# A minibinder at the helices of an ESAT-6-like protein

Our target is an ESAT-6-like protein from Chloroflexota.

Target sequence: MMGDLESLMKNNIQADYEILEEAARLFYRQSDDLDQLRRRMIKCMEALEHNGWWGKGADAFYREMDLHVLPTLRRLIDALGSAGWTTRKSADIFADAEDEASDFFRLKK

Starting binder sequence: MKELKELLKDLKKQLKNTKKIIDILEKAIKLAEKKGRLSNKEVKEQLKEKLKNLKEKHKEAEEAKDLFKDLIKGLEKEIKEMKKKNN

Folding the sequences together gives this model.
Amino acid sequence: MMGDLESLMKNNIQADYEILEEAARLFYRQSDDLDQLRRRMIKCMEALEHNGWWGKGADAFYREMDLHVLPTLRRLIDALGSAGWTTRKSADIFADAEDEASDFFRLKK
Amino acid sequence: MKELKELLKDLKKQLKNTKKIIDILEKAIKLAEKKGRLSNKEVKEQLKEKLKNLKEKHKEAEEAKDLFKDLIKGLEKEIKEMKKKNN
């Protein structure tokens, strides 16, 4: 009975680590993807400013992009890097705590 | 016009990625909350700042999602108005 519980706990711990590690990888990947798209968006805006004449709608668009969208996107890109690191550290904390508990149960004197 | 359509395509891709990020953040937050409830006091304290940080990033992703939605909507309207003038 106790051996079965310990086996289930180890399997559950492995799945949790895999979930957190996958999340961390996705956060880093999405951060890179968003930064590449941010750079493309800036290039598109520069091309539009050089070749396009926009009326009141264009002025509102450029203002929204400069004041709100691009700064928010920059913060999101940075936040994803931080989230990846934070998720990775959370997984480390769980792994260390679970290893210490497992060693305690398995210690023999 | 061509540049506007490419920007719209990129913004829609950004919105899709942001929605995926929100889903991933929600799953990571739920798992950290579950492990915190099942963990001793020391592990709970170590996770407190991490969980707060993830929740702040979730809020930022939700805000970015709303900004992308509004921008896409406005840009689509501008593109339609330009087509009407050219016809």

Every structure and every verdict on binding here comes from a computed prediction, and none from a measurement.

## Around the target's Phe27, Ile93 and Phe94

We begin with I24F/L47R, which is predicted to destabilize the complex. In the starting binder, Ile24 on helix 1 rests against target Ala23 and Phe27, and Leu47 on helix 2 against target Ile93 and Phe94. The mutant cannot be placed reliably, so we have no new contacts to inspect. The ring may crowd one nonpolar patch, or the charge may suit the other poorly, but we cannot separate the two. The starting sequence remains our working design.

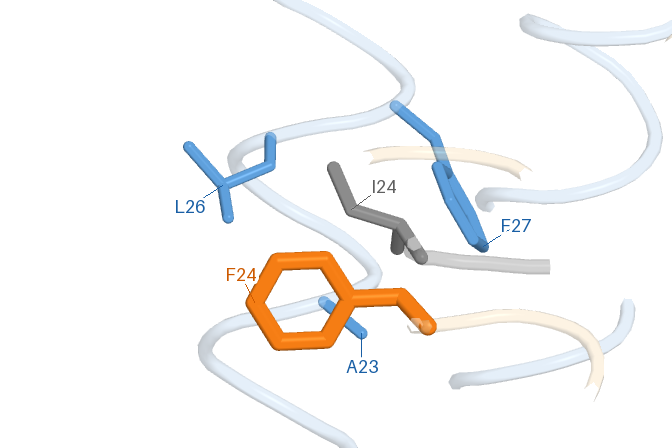
I24F beside target Ala23, Leu26 and Phe27, with the old side chain in gray, the new one in orange and the target's residues in blue. Throughout, dashed lines are the polar contacts of just the one model drawn; the text goes by what most predictions agree on, which may be fewer bonds.

Next comes Q46F, on helix 2, with no predicted change in stability. Glutamine already lies against target Ile93, and phenylalanine does the same. Binder Asn53 gains a hydrogen bond to target Thr86, but the ring itself finds no new partner, and we keep the glutamine.

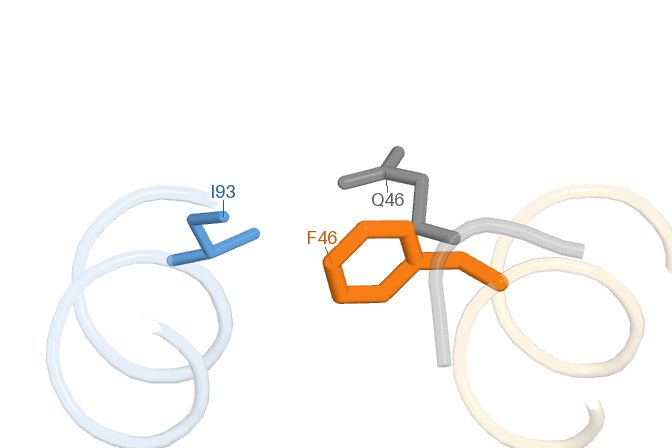
Q46F next to target Ile93.

With K35I, on helix 1, binding is expected to stay about the same. Isoleucine preserves the contact with target Phe94 and gives up lysine's salt bridge to target Asp16, while binder Leu67 picks up target Val69. That charge pair seems dispensable, though the mutation is not carried forward here.

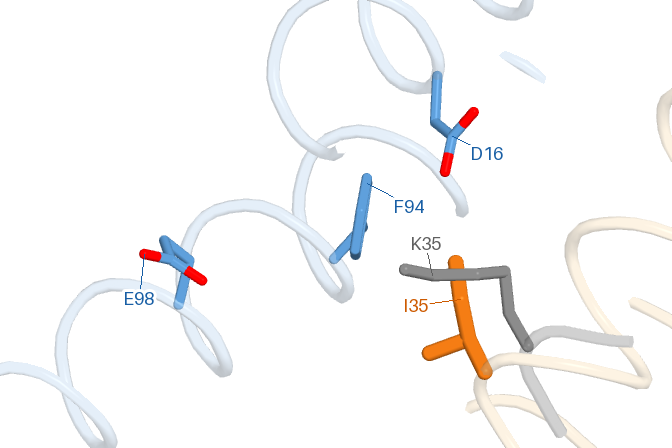
K35I among target Asp16, Phe94 and Glu98.

The mutant L31Y/E60Y is expected to be neither a stronger nor a weaker binder. On helix 1, Tyr31 keeps leucine's contact with target Asp16 and also reaches Phe94. On helix 2, Tyr60 settles against target Ala79, which glutamate only grazed. The rings add contact without apparent benefit, so the working design stands.

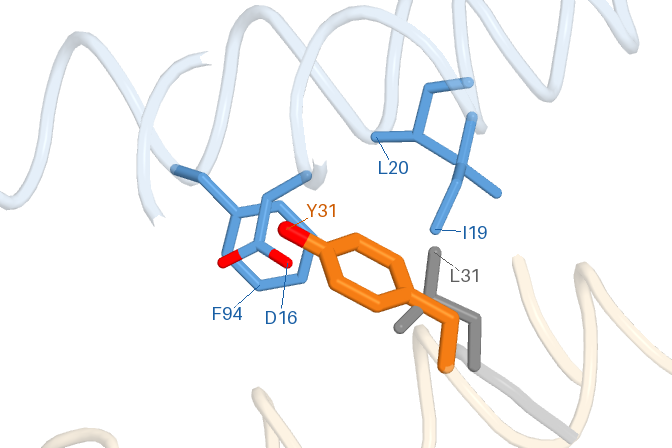
L31Y with target Asp16, Ile19, Leu20 and Phe94.

## Along the binder's helix 1

N17E leaves predicted stability where it was. Asparagine and glutamate both merely brush target Gln30, so the new charge probably sits too far out to matter. We leave it behind.

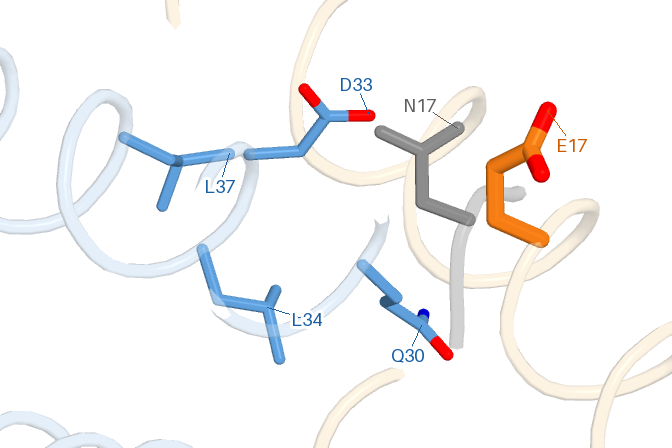
N17E near target Gln30, Asp33, Leu34 and Leu37.

Now take L25S/K35G, which is expected to bind about as well as the working design. Serine still meets target Phe27, as leucine did. Glycine loses the salt bridge to target Asp16 and scarcely reaches Phe94, while binder Leu67 gains target Val69. Both positions appear to tolerate trimming, even though glycine generally weakens helices. Neither mutation is kept.

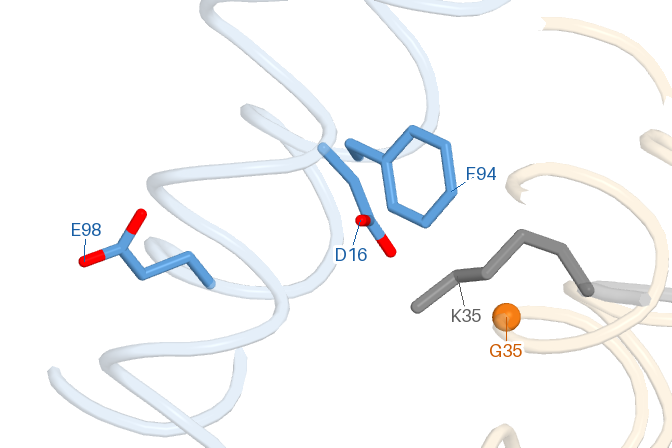
K35G with target Asp16, Phe94 and Glu98.

For I24T, the prediction is again essentially unchanged binding. Threonine retains isoleucine's contacts with target Ala23 and Phe27 and adds Leu26. Both side chains branch at the beta carbon, and that shared shape may let the more polar one stand in. We stay with isoleucine.

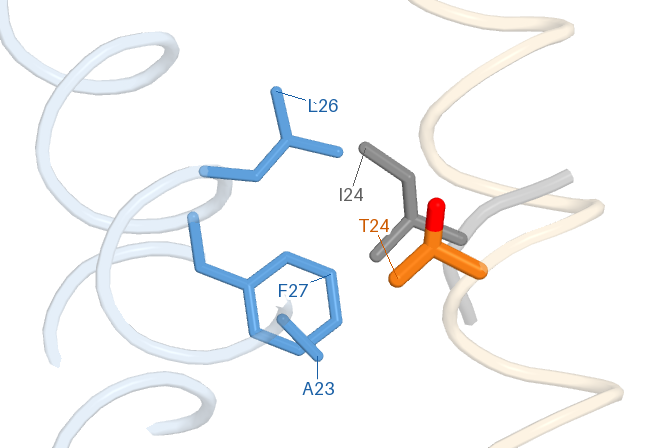
I24T against target Ala23, Leu26 and Phe27.

L7I/K13E is predicted neither to stabilize nor to destabilize the complex. Binder Leu7 nestles among target Met41, Cys44 and Phe61, whereas isoleucine holds only Cys44. Neither residue at binder position 13 makes a lasting contact, and binder Asp10 slips away from target Leu37. The contacts don't explain why these losses cost so little. The working design is unchanged.

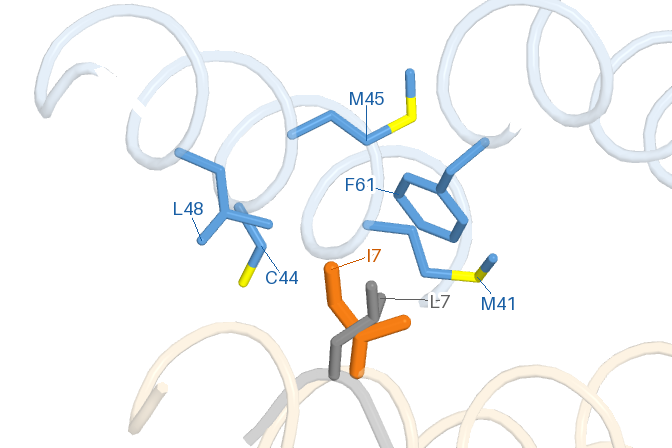
L7I among target Met41, Cys44, Met45, Leu48 and Phe61.

## Facing the target's Thr86, Asp16, Gln30 and Ala83

Over on helix 2, N53Q makes no appreciable difference to predicted binding. Asparagine only skims target Thr86, while the longer glutamine leans on it and forms a hydrogen bond. Binder Val43 also gains target Ala97, and binder Leu54 gains target Thr87. Perhaps the new bond just replaces one to water. We retain asparagine.

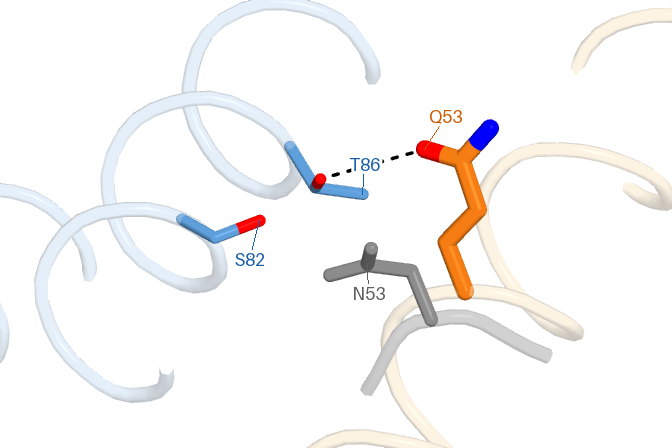
N53Q beside target Ser82 and Thr86.

Back on helix 1, L31I is expected to bind with similar strength. Isoleucine keeps leucine's contact with target Asp16 and adds Phe94, just as tyrosine did. Reaching that ring from here appears insufficient, and the mutation is set aside.

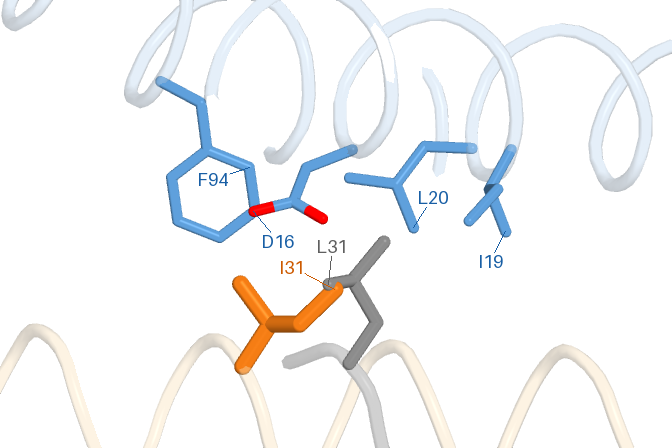
L31I with target Asp16, Ile19, Leu20 and Phe94.

N17A/K20A, on the same helix, leaves the modelled complex about as stable as before. Binder position 17 still only grazes target Gln30, and position 20 has no consistent partner either way. Elsewhere, binder Leu67 and Glu78 gain target Val69 and Trp53 respectively, while binder Asp10 loses target Leu37. The two original side chains seem to contribute little, and the alanines are not adopted.

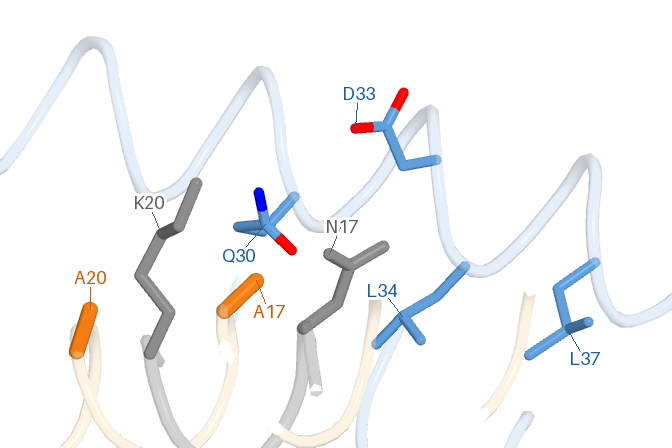
N17A/K20A with target Gln30, Asp33, Leu34 and Leu37.

Then we have K57V, on helix 2, which is predicted to stabilize the complex. Lysine lies along target Ser82 and Ala83, whereas valine sits against Ala79 and Ala83. Think about what those alanines offer: a low, nonpolar surface with no side-chain charge to answer lysine's. A compact hydrophobic residue plausibly fits it better. This mutant becomes the working design.

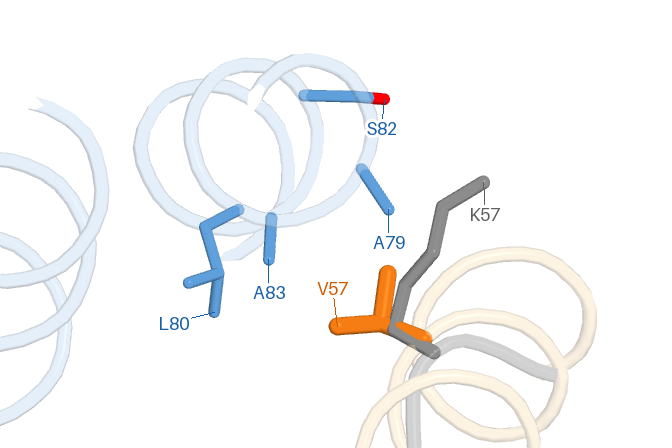
K57V facing target Ala79, Leu80, Ser82 and Ala83.

On that background, L31V/K35I is expected to be a stronger binder. Val31, on helix 1, touches target Asp16, Ile19 and Leu20, as leucine does in the working design. Binder Ile35 keeps target Phe94 but gives up lysine's salt bridges to Asp16 and Glu98. Binder Lys34 now meets target Asp16, and binder Leu47 loses target Phe94.

Remember that K35I alone was neutral on the earlier background. The gain could come from valine, from the pairing or from the changed background, and the contacts don't settle it. We carry both mutations forward.

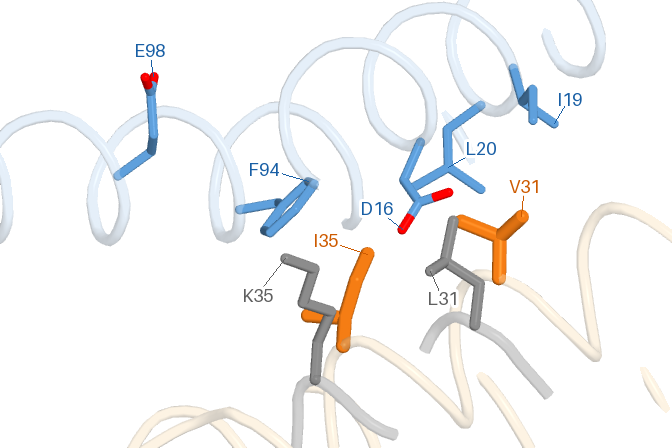
L31V/K35I with target Asp16, Ile19, Leu20, Phe94 and Glu98.

## The target helix from Arg75 to Ser90

K50H/E60I, both on helix 2, is predicted to stabilize the complex. Binder Lys50 contacts target Thr86 and Lys89; histidine instead covers Thr86, Thr87 and Ser90, with a hydrogen bond to the serine. Binder Glu60 hardly reaches target Arg75, Leu76 and Ala79, while isoleucine presses against Arg75 and Leu76.

Other contacts shift too. Binder Asn17 gains target Gln30, binder Leu54 trades target Ala83 for Phe27, binder Leu47 leaves target Ser90, and binder Asn53 loses a hydrogen bond to target Ser82. Histidine may suit the hydroxyl-rich patch, and isoleucine the nonpolar surface, but the credit belongs to the pair. Both enter the working design.

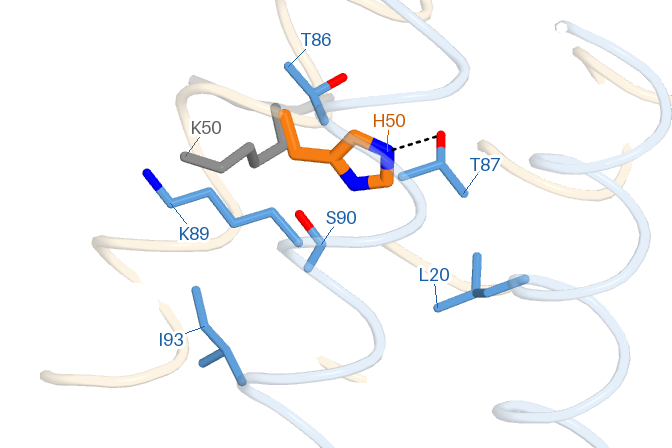
K50H among target Leu20, Thr86, Thr87, Lys89, Ser90 and Ile93.

With I60D, we have a mutant expected to be a weaker binder. Aspartate forms a salt bridge with target Arg75 but loses isoleucine's close fit against Arg75 and Leu76. Binder His50 exchanges target Thr87 for Lys89, binder Val57 gains target Ala83, and binder Leu54 loses target Phe27. The likely lesson is that nonpolar contact is worth more here than a charge pair, whose partners must shed water to meet. Isoleucine stays.

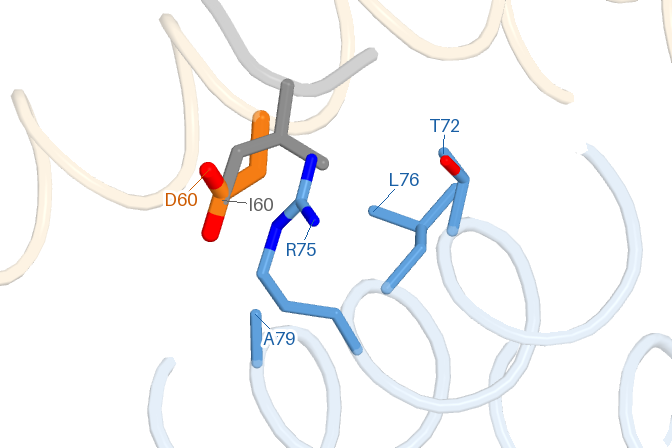
I60D beside target Thr72, Arg75, Leu76 and Ala79.

## The patches at the target's Asp16 and Leu73

K34R, on helix 1, has little effect on predicted stability. Lysine lies against target Asp16, forms a salt bridge with it and hydrogen bonds to target Asn12. Arginine keeps only the salt bridge. Meanwhile binder Val43 gains target Ile93, and binder Asn17 loses target Gln30. Either positive side chain seems to serve, and we keep lysine.

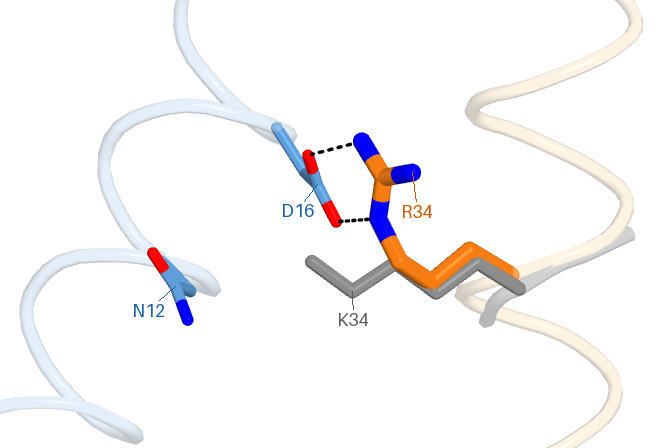
K34R with target Asn12 and Asp16.

A64L, on helix 2, is predicted to stabilize the complex. Alanine makes only glancing contact with target Thr72 and Leu76, while leucine fits against both and reaches Leu73. It probably fills nonpolar space that a methyl group leaves open. Farther off, binder Leu11 gains target Phe61, binder Lys13 gains target Leu37, and binder Gln14 hydrogen bonds to the backbone of target Leu34. Binder Asn17 and Ile21 lose target Gln30 and Phe27 respectively. The mutation joins the working design.

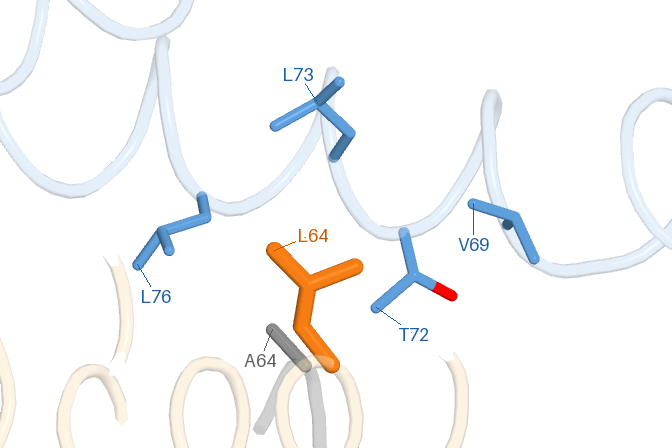
A64L among target Val69, Thr72, Leu73 and Leu76.

## The whole interface

That brings us to the best design overall, which carries L31V/K35I/K50H/K57V/E60I/A64L. It is expected to be a far stronger binder than the starting sequence, and its interface is modelled with confidence.

Final binder sequence: MKELKELLKDLKKQLKNTKKIIDILEKAIKVAEKIGRLSNKEVKEQLKEHLKNLKEVHKIAEELKDLFKDLIKGLEKEIKEMKKKNN

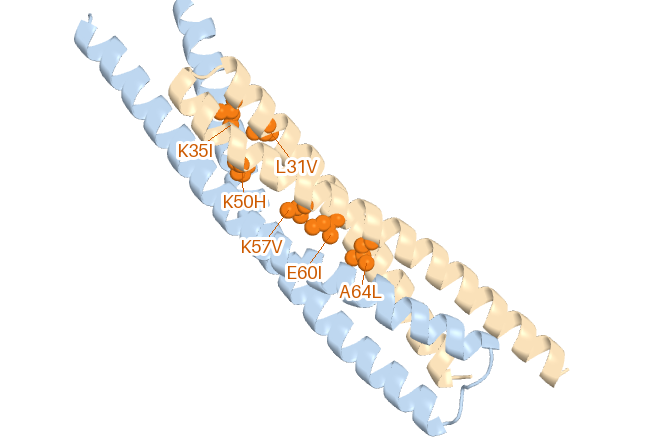
The final complex, with the target in pale blue, the binder in pale orange and the side chains that differ from the start as orange spheres.

So what does this target want? The predictions favor a long, mostly nonpolar face spread over both binder helices. On helix 1, Leu4, Leu7 and Leu11 cover the target's patch around Met41, Leu48, Trp53 and Phe61, while binder Ile21, Ile24 and Leu25 cover the region around target Phe27 and Gln30. On helix 2, Leu67, Leu71 and Leu75 lie across the surface around target Phe61 and Val69. Many of these positions are untested, so their role is inferred from contacts.

Along the middle of helix 2, the predictions favor aliphatic side chains sized to the surface opposite: valine at 57 against target Ala79, isoleucine at 60 against target Arg75 and Leu76, and leucine at 64 reaching target Leu73. Histidine at binder position 50, facing threonines and a serine, is supported only as part of a pair, as are valine at 31 and isoleucine at 35. Salt bridges accompany this face, joining binder Asp10, Lys34 and Glu63 to target Arg40, Asp16 and Arg75 respectively.

The predictions argue against aspartate at binder position 60, despite the neighboring target arginine, and against combining phenylalanine at 24 with arginine at 47. They are indifferent to the aromatic rings tried at 31, 46 and 60, and to glutamine's hydrogen bond at 53. What they favor most clearly is a close aliphatic fit along the target helix from Thr72 to Ala83.